The target was an HPt domain-containing protein from Endozoicomonas.

Target sequence: MIDLGNLQQLTEGDAPLMKTLLDEFLNTTEEDLKCLDTAVEHEKSSEIASLAHRIKGSSMIVGASQLIQLTTELEEAGKQAENDKFSALLSDIRKCYNGVSEAIRNL

Starting minibinder sequence: MSIEEKVMEMFGLDEDDIDSIIEILEGIKDYLSDMLEKSGNLSPSSRKSLRKLYDKVNEAYEKMKKKLQ

All structures and binding effects described here were computed, not measured.

## Variant 1: E9K+S49A

Binder Glu9, in helix 1, hydrogen-bonded to target Gln9, while Ser49, in helix 3, rested against target Leu17. The variant gave parity in predicted affinity, so the starting design remained the reference, the best design so far. Lys9 found no steady partner, and Ala49 only grazed target Asp14 and Leu17, suggesting that neither original contact was essential.

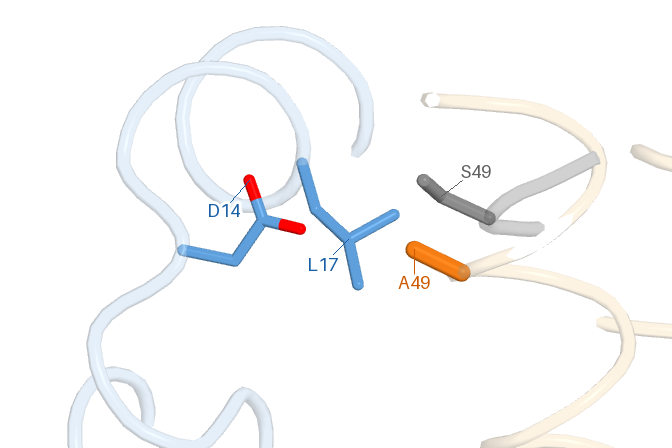
S49A, with the old side chain in gray, the new one in orange, and target Asp14 and Leu17 in blue. The close-ups each come from a single predicted structure, whose polar contacts are dashed; the text follows the consensus of the predictions, so the two can differ.

## Variant 2: K6R+E9K

Binder Lys6, in helix 1, formed a salt bridge with target Glu12 and bonded to the backbone of target Gln9, the residue that Glu9 also engaged. When the binder carried both edits, its affinity was predicted to rise, and it became the reference. Arg6 kept both bonds and also lay against Glu12, while Lys9 only brushed Gln9. Arginine's broad guanidinium group probably helped, since E9K had brought no gain alongside S49A, but K6R was never tested alone.

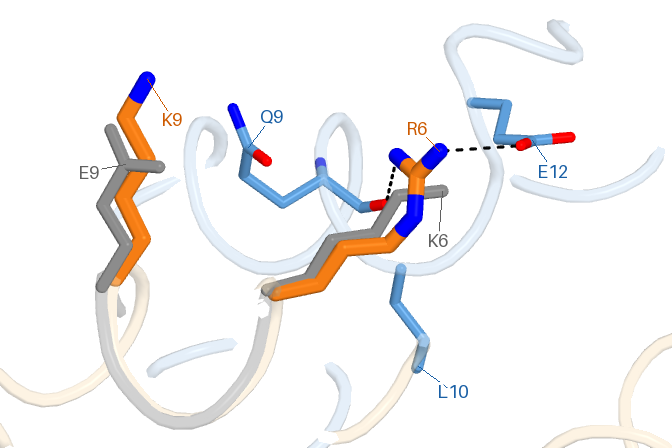
K6R+E9K beside target Gln9, Leu10 and Glu12.

## Variant 3: K9T

Binder Lys9 made only glancing contact with target Gln9. With K9T installed, the design was predicted to be a superior binder and became the reference. Thr9 settled against Gln9, perhaps because a short, branched side chain was easier to hold in place in this setting.

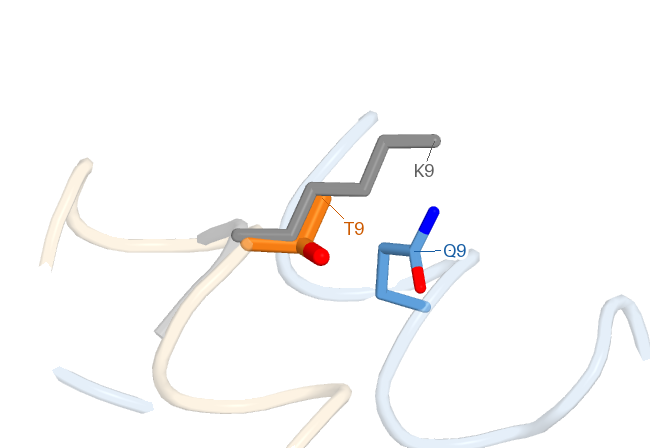
K9T beside target Gln9.

## Variant 4: M10Y+K38W

Binder Met10, in helix 1, nestled among target Asn6, Gln9 and Leu10, while Lys38, in helix 2, sat near the like charge of target Arg54. Predicted affinity after these edits stood far below that of the reference. Tyr10 kept Asn6 but traded Gln9 and Leu10 for target Asp3 and Gly63, and Trp38 found no lasting contact. A rigid ring may have fitted poorly where methionine could bend, although either edit could have contributed.

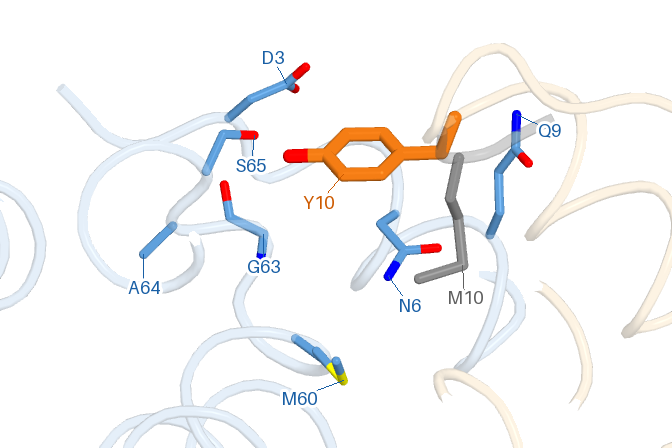
M10Y among target Asp3, Asn6, Gln9, Met60 and Gly63.

## Variant 5: F11G+Y31F

Binder Phe11, in helix 1, lay against target Met60 and Ile68. Tyr31, in helix 2, covered target Gly57, Ser58 and Ile61 and hydrogen-bonded to Thr28 and the Glu24 backbone. The variant gave a loss in predicted affinity. The binder shifted, Gly11 scarcely reached the target, Phe31 made no hydrogen bonds, and binder Arg6 lost its salt bridge. Removing hydrophobic bulk, putting glycine in a helix and deleting the hydroxyl were all plausible causes.

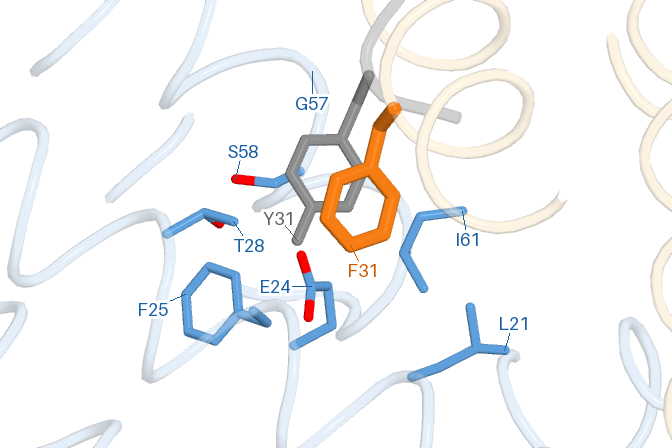
Y31F among target Glu24, Phe25, Thr28, Gly57, Ser58 and Ile61.

## Variant 6: M35L

Binder Met35, in helix 2, touched target Leu21 and Glu24. When the binder carried M35L, its computed affinity rose, and it became the reference. Leu35 kept only Glu24, but binder Asp34 now pressed against target Arg54, and binder Leu42 against Glu24. The shorter, helix-favoring leucine may have let its neighbors seat more closely.

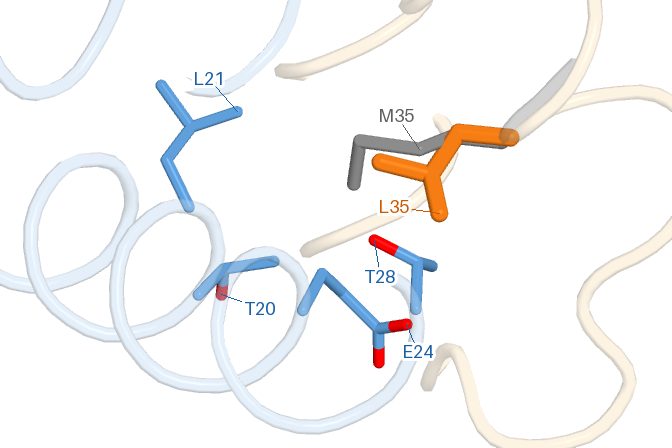
M35L near target Thr20, Leu21, Glu24 and Thr28.

## Variant 7: M1Y+M10Y

The binder's terminal Met1 grazed target Gln9, while Met10 contacted target Asn6, Gln9 and Leu10. With both tyrosines installed, the design was predicted to be a far inferior binder. Tyr1 had no stable partner, and Tyr10 again left Gln9 and Leu10, lying along target Asp3, Gly5 and Asn6. The edit shared with variant 4, M10Y, was the likelier cause.

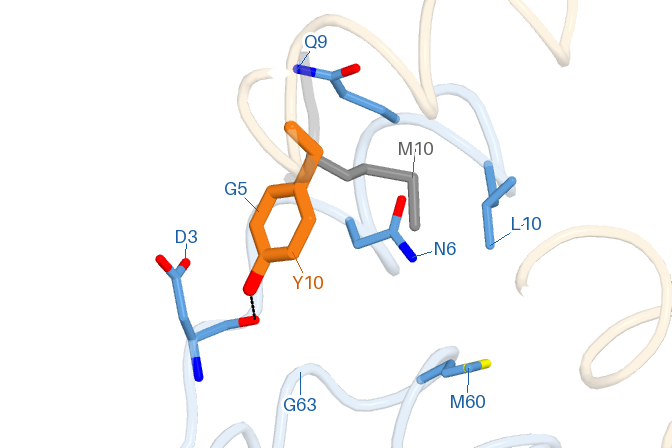
M10Y among target Asp3, Gly5, Asn6, Gln9 and Leu10.

## Variant 8: F11A+G27N

Binder Phe11 covered target Met60 and Ile68, while Gly27, in helix 2, skimmed target His53, Gly57 and Met60. Modelled affinity after these edits stood below that of the reference. Asn27 bonded to His53 and touched Met60, but Ala11 lost hold of the target. The new contacts apparently could not make up for the missing ring, though the two effects were not separated.

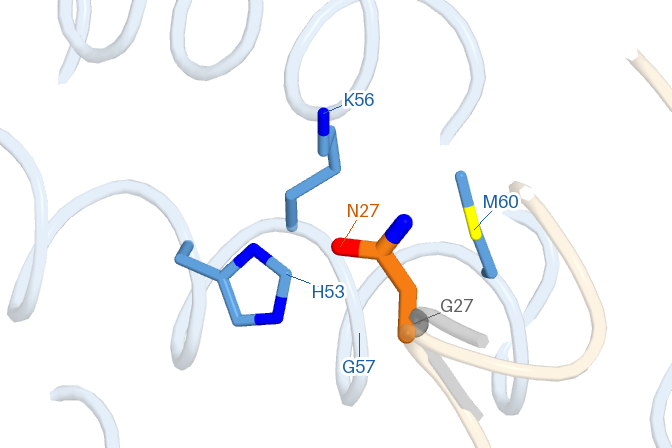
G27N facing target His53, Lys56, Gly57 and Met60.

## Variant 9: F11L+L53V

Binder Phe11 spanned target Met60 and Ile68, and Leu53, in helix 3, met target Leu10. The variant gave a large loss in predicted affinity. Leu11 retained only Ile68, Val53 still reached Leu10, and binder Arg6 lost its bonds to target Gln9 and Glu12. Shrinking two hydrophobic side chains together may have changed how helix 1 sat.

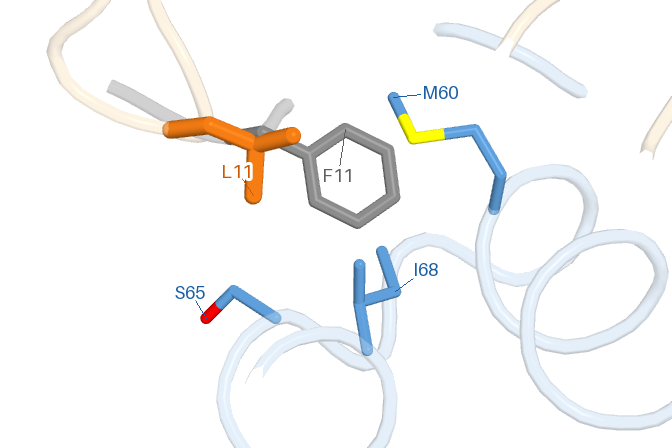
F11L near target Met60, Ser65 and Ile68, with the old binder laid onto the new pose.

## Variant 10: M10W

Binder Met10, lodged against target Asn6, Gln9 and Leu10, was now replaced alone. When the binder carried M10W, its affinity was predicted to fall steeply. Trp10 gained target Met60 but lost Gln9, while binder Arg6 parted from target Glu12, and binder Thr9 from Gln9. As with tyrosine, a bulky ring here seemed to disturb the surrounding contacts.

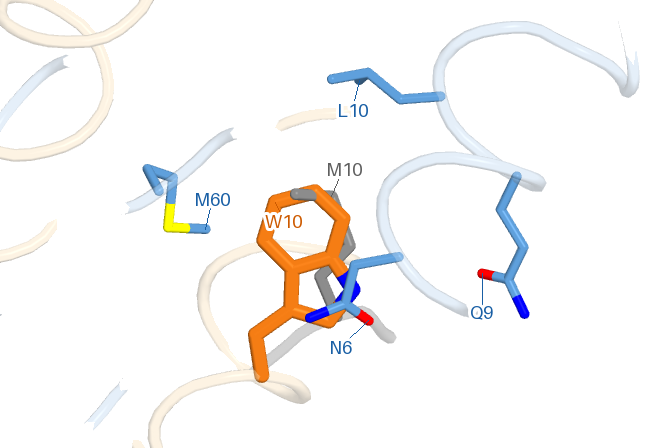
M10W among target Asn6, Gln9, Leu10 and Met60.

## Variant 11: D34Y+N41H

Binder Asp34, in helix 2, leaned on target Arg54, while Asn41, in the following loop, brushed target Glu24 and Asn27. With both edits installed, the design was modelled as a superior binder and became the reference. Tyr34 spanned target Thr28 and Arg54, His41 hydrogen-bonded to Glu24, and binder Lys38 no longer sat close to Arg54. Broader packing, the new bond and reduced repulsion could each have helped, so neither edit earned sole credit.

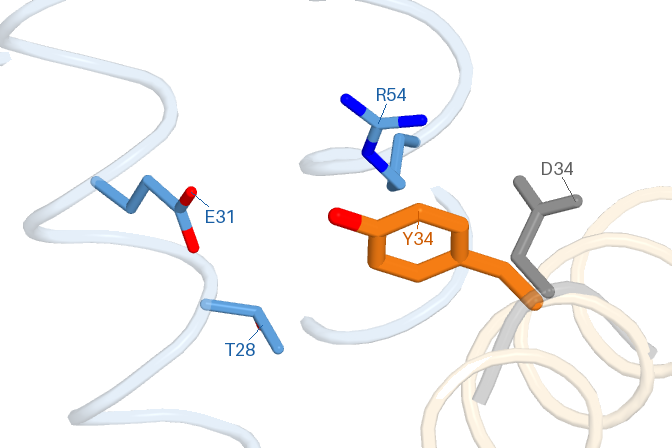
D34Y beside target Thr28, Glu31 and Arg54.

## Variant 12: G27A+S46A

Binder Gly27 lightly touched target His53, Gly57 and Met60, as Ser46, in helix 3, did target Thr20. Predicted affinity after these edits stood level with that of the reference, which was retained. Ala27 rested on Met60, and Ala46 still only grazed Thr20. The added methyl group probably buried too little surface to matter.

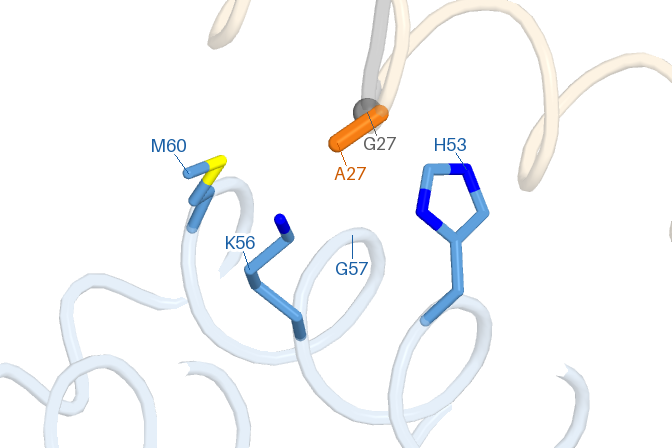
G27A facing target His53, Lys56, Gly57 and Met60.

## Variant 13: R6K+Y31D

Binder Arg6 engaged target Gln9 and Glu12, while Tyr31 bonded to target Glu24 and Thr28 and covered Arg54, Gly57, Ser58 and Ile61. The variant gave a loss in predicted affinity. Lys6 preserved the Glu12 salt bridge, but Asp31 kept only Gly57, Ser58 and Ile61. Lost hydrogen bonds and a partly buried charge were likely costs, though R6K may have added to them.

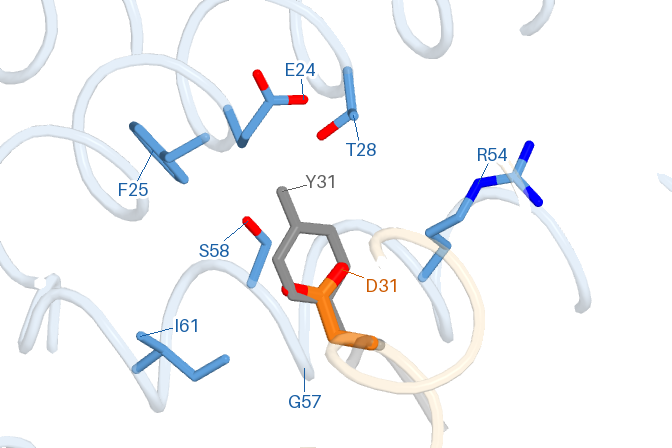
Y31D among target Glu24, Thr28, Arg54, Gly57, Ser58 and Ile61.

## Variant 14: I24L+Y31E

Binder Ile24, in helix 2, touched target Met60, and Tyr31 bridged the target helices bearing Thr28 and Ile61. When the binder carried both edits, its computed affinity fell sharply. Leu24 kept Met60, whereas Glu31 lost tyrosine's hydrogen bonds, and binder Asp30 and Tyr34 let go of target His53 and Thr28, respectively. A carboxylate again seemed ill suited to this site, although I24L could have shared the blame.

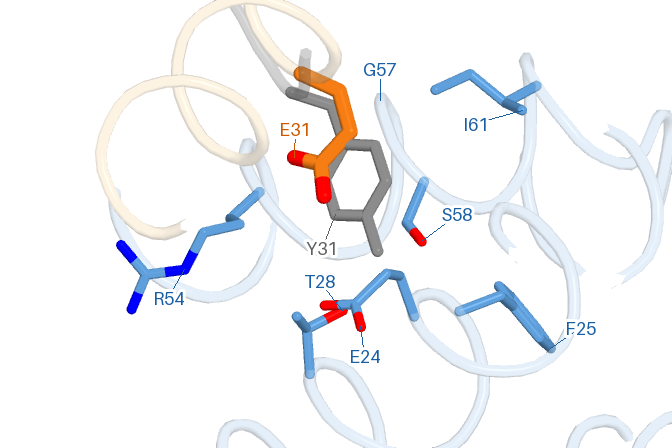
Y31E among target Glu24, Thr28, Arg54, Gly57, Ser58 and Ile61.

## Variant 15: K38R

In the reference, binder Lys38 formed a salt bridge with target Glu31. With K38R installed, the design was predicted to be an equivalent binder, and the edit was not kept. Arg38 maintained the bridge and added contact with target Thr28, suggesting that either positive side chain served.

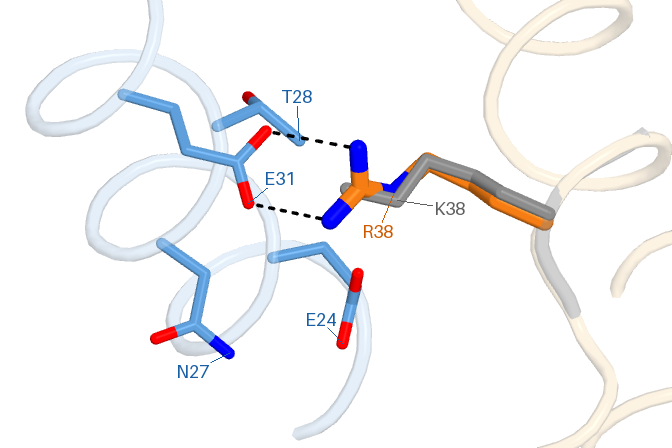
K38R near target Glu24, Asn27, Thr28 and Glu31.

## Variant 16: G27A+R47K

Binder Gly27 skimmed target His53, Gly57 and Met60, while Arg47, in helix 3, had no regular target partner. Expected affinity after these edits stood level with that of the reference, which stayed in place. Ala27 again met Met60, Lys47 remained unengaged, and binder Glu23 lost its salt bridge to target Lys56. That bridge was either minor or offset by other changes.

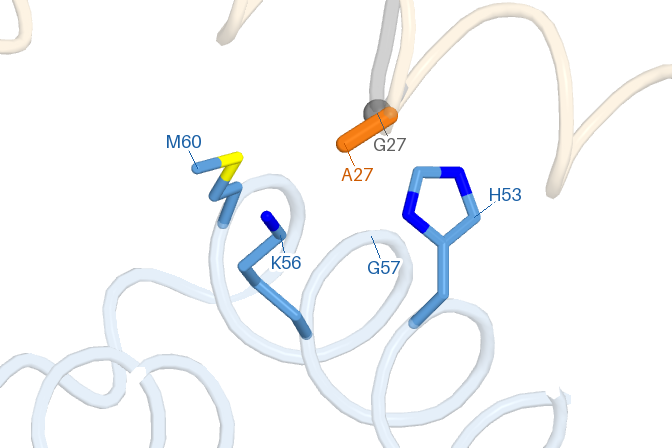
G27A beside target His53, Lys56, Gly57 and Met60.

## Variant 17: T9K+K56E

Binder Thr9 lay against target Gln9, and binder Lys56, in helix 3, grazed target Glu12. The variant gave parity in predicted affinity and was not adopted. Glu56 made no lasting contact, while Lys9 now rested on Gln9, which it had only brushed in variant 2. Contact with Gln9 may therefore have mattered more than threonine itself.

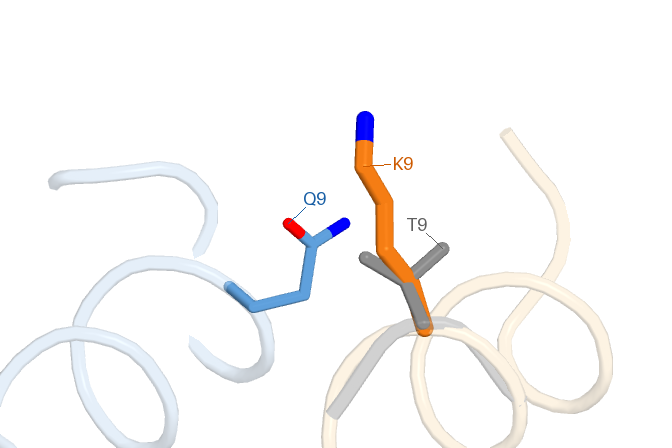
T9K beside target Gln9.

## Variant 18: I22V+G27L

Binder Ile22, in helix 2, had no consistent target contact, and Gly27 just reached target His53, Gly57 and Met60. When the binder carried both edits, its affinity was predicted to hold steady, leaving the reference unchanged. Val22 stayed unengaged, and Leu27 met target His53, Lys56 and Gly57. Binder Phe11 and Ile28, however, lost target Ile68 and Met60, respectively, perhaps cancelling any benefit.

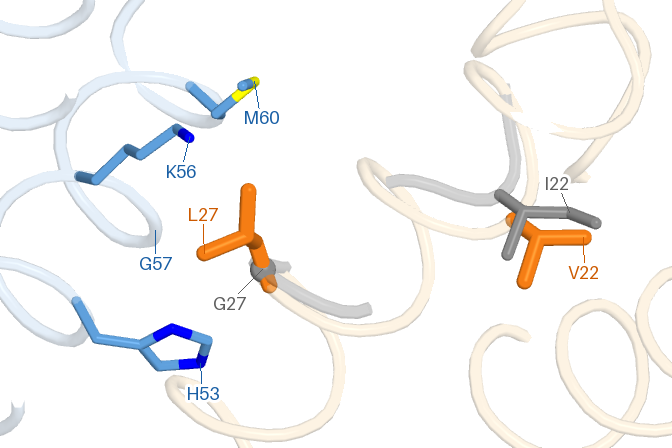
I22V+G27L with target His53, Lys56, Gly57 and Met60.

## Variant 19: G27A+K56E

Binder Gly27 made faint contact with target His53, Gly57 and Met60, as binder Lys56 did with target Glu12. With both edits installed, the design was modelled as an equivalent binder, and neither was kept. Ala27 touched Met60 and Glu56 found no steady partner, consistent with both positions being tolerant.

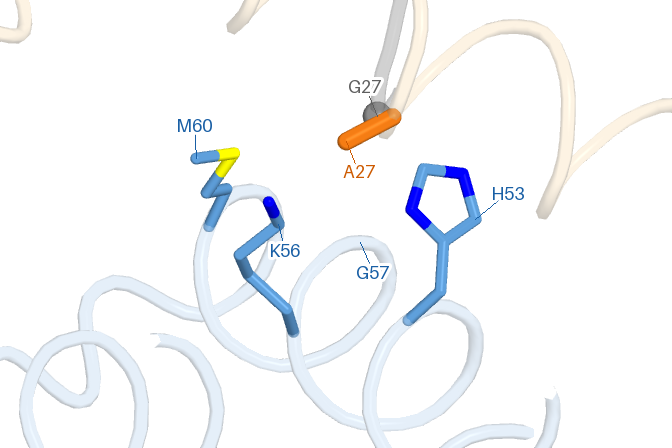
G27A near target His53, Lys56, Gly57 and Met60.

## The resulting design

The best design was variant 11, which differed from the start by K6R+E9T+D34Y+M35L+N41H. It was predicted to bind far better than the starting design, and its interface was modelled with confidence.

Final sequence: MSIEERVMTMFGLDEDDIDSIIEILEGIKDYLSYLLEKSGHLSPSSRKSLRKLYDKVNEAYEKMKKKLQ

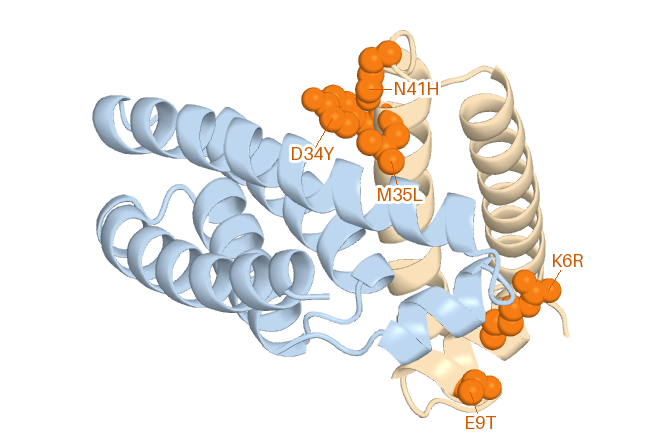
The whole final complex, with the target in pale blue, the binder in pale orange and the side chains that differ from the start as orange spheres.

## What the predictions favored

In binder helix 1, the predictions favored a flexible methionine at position 10, against target Asn6, Gln9 and Leu10, and a full phenylalanine ring at 11, over target Met60 and Ile68. Beside them, arginine at 6 paired with target Glu12, and a side chain such as threonine at 9 rested on Gln9.

In helix 2, they favored tyrosine at 31, covering target Gly57, Ser58 and Ile61 while hydrogen-bonding to Thr28 and the Glu24 backbone. Hydrophobic binder residues at 24, 28 and 32 covered target Met60 and Ile61. Leucine was preferred at 35, as was tyrosine at 34 together with histidine at loop position 41, while either lysine or arginine at 38 suited target Glu31.

Added contacts at binder position 27 brought no predicted gain. The changes to avoid were large aromatic rings at 10, smaller side chains at 11, and acidic residues or loss of the hydroxyl at 31, although all these warnings except that against tryptophan at 10 rested on paired edits.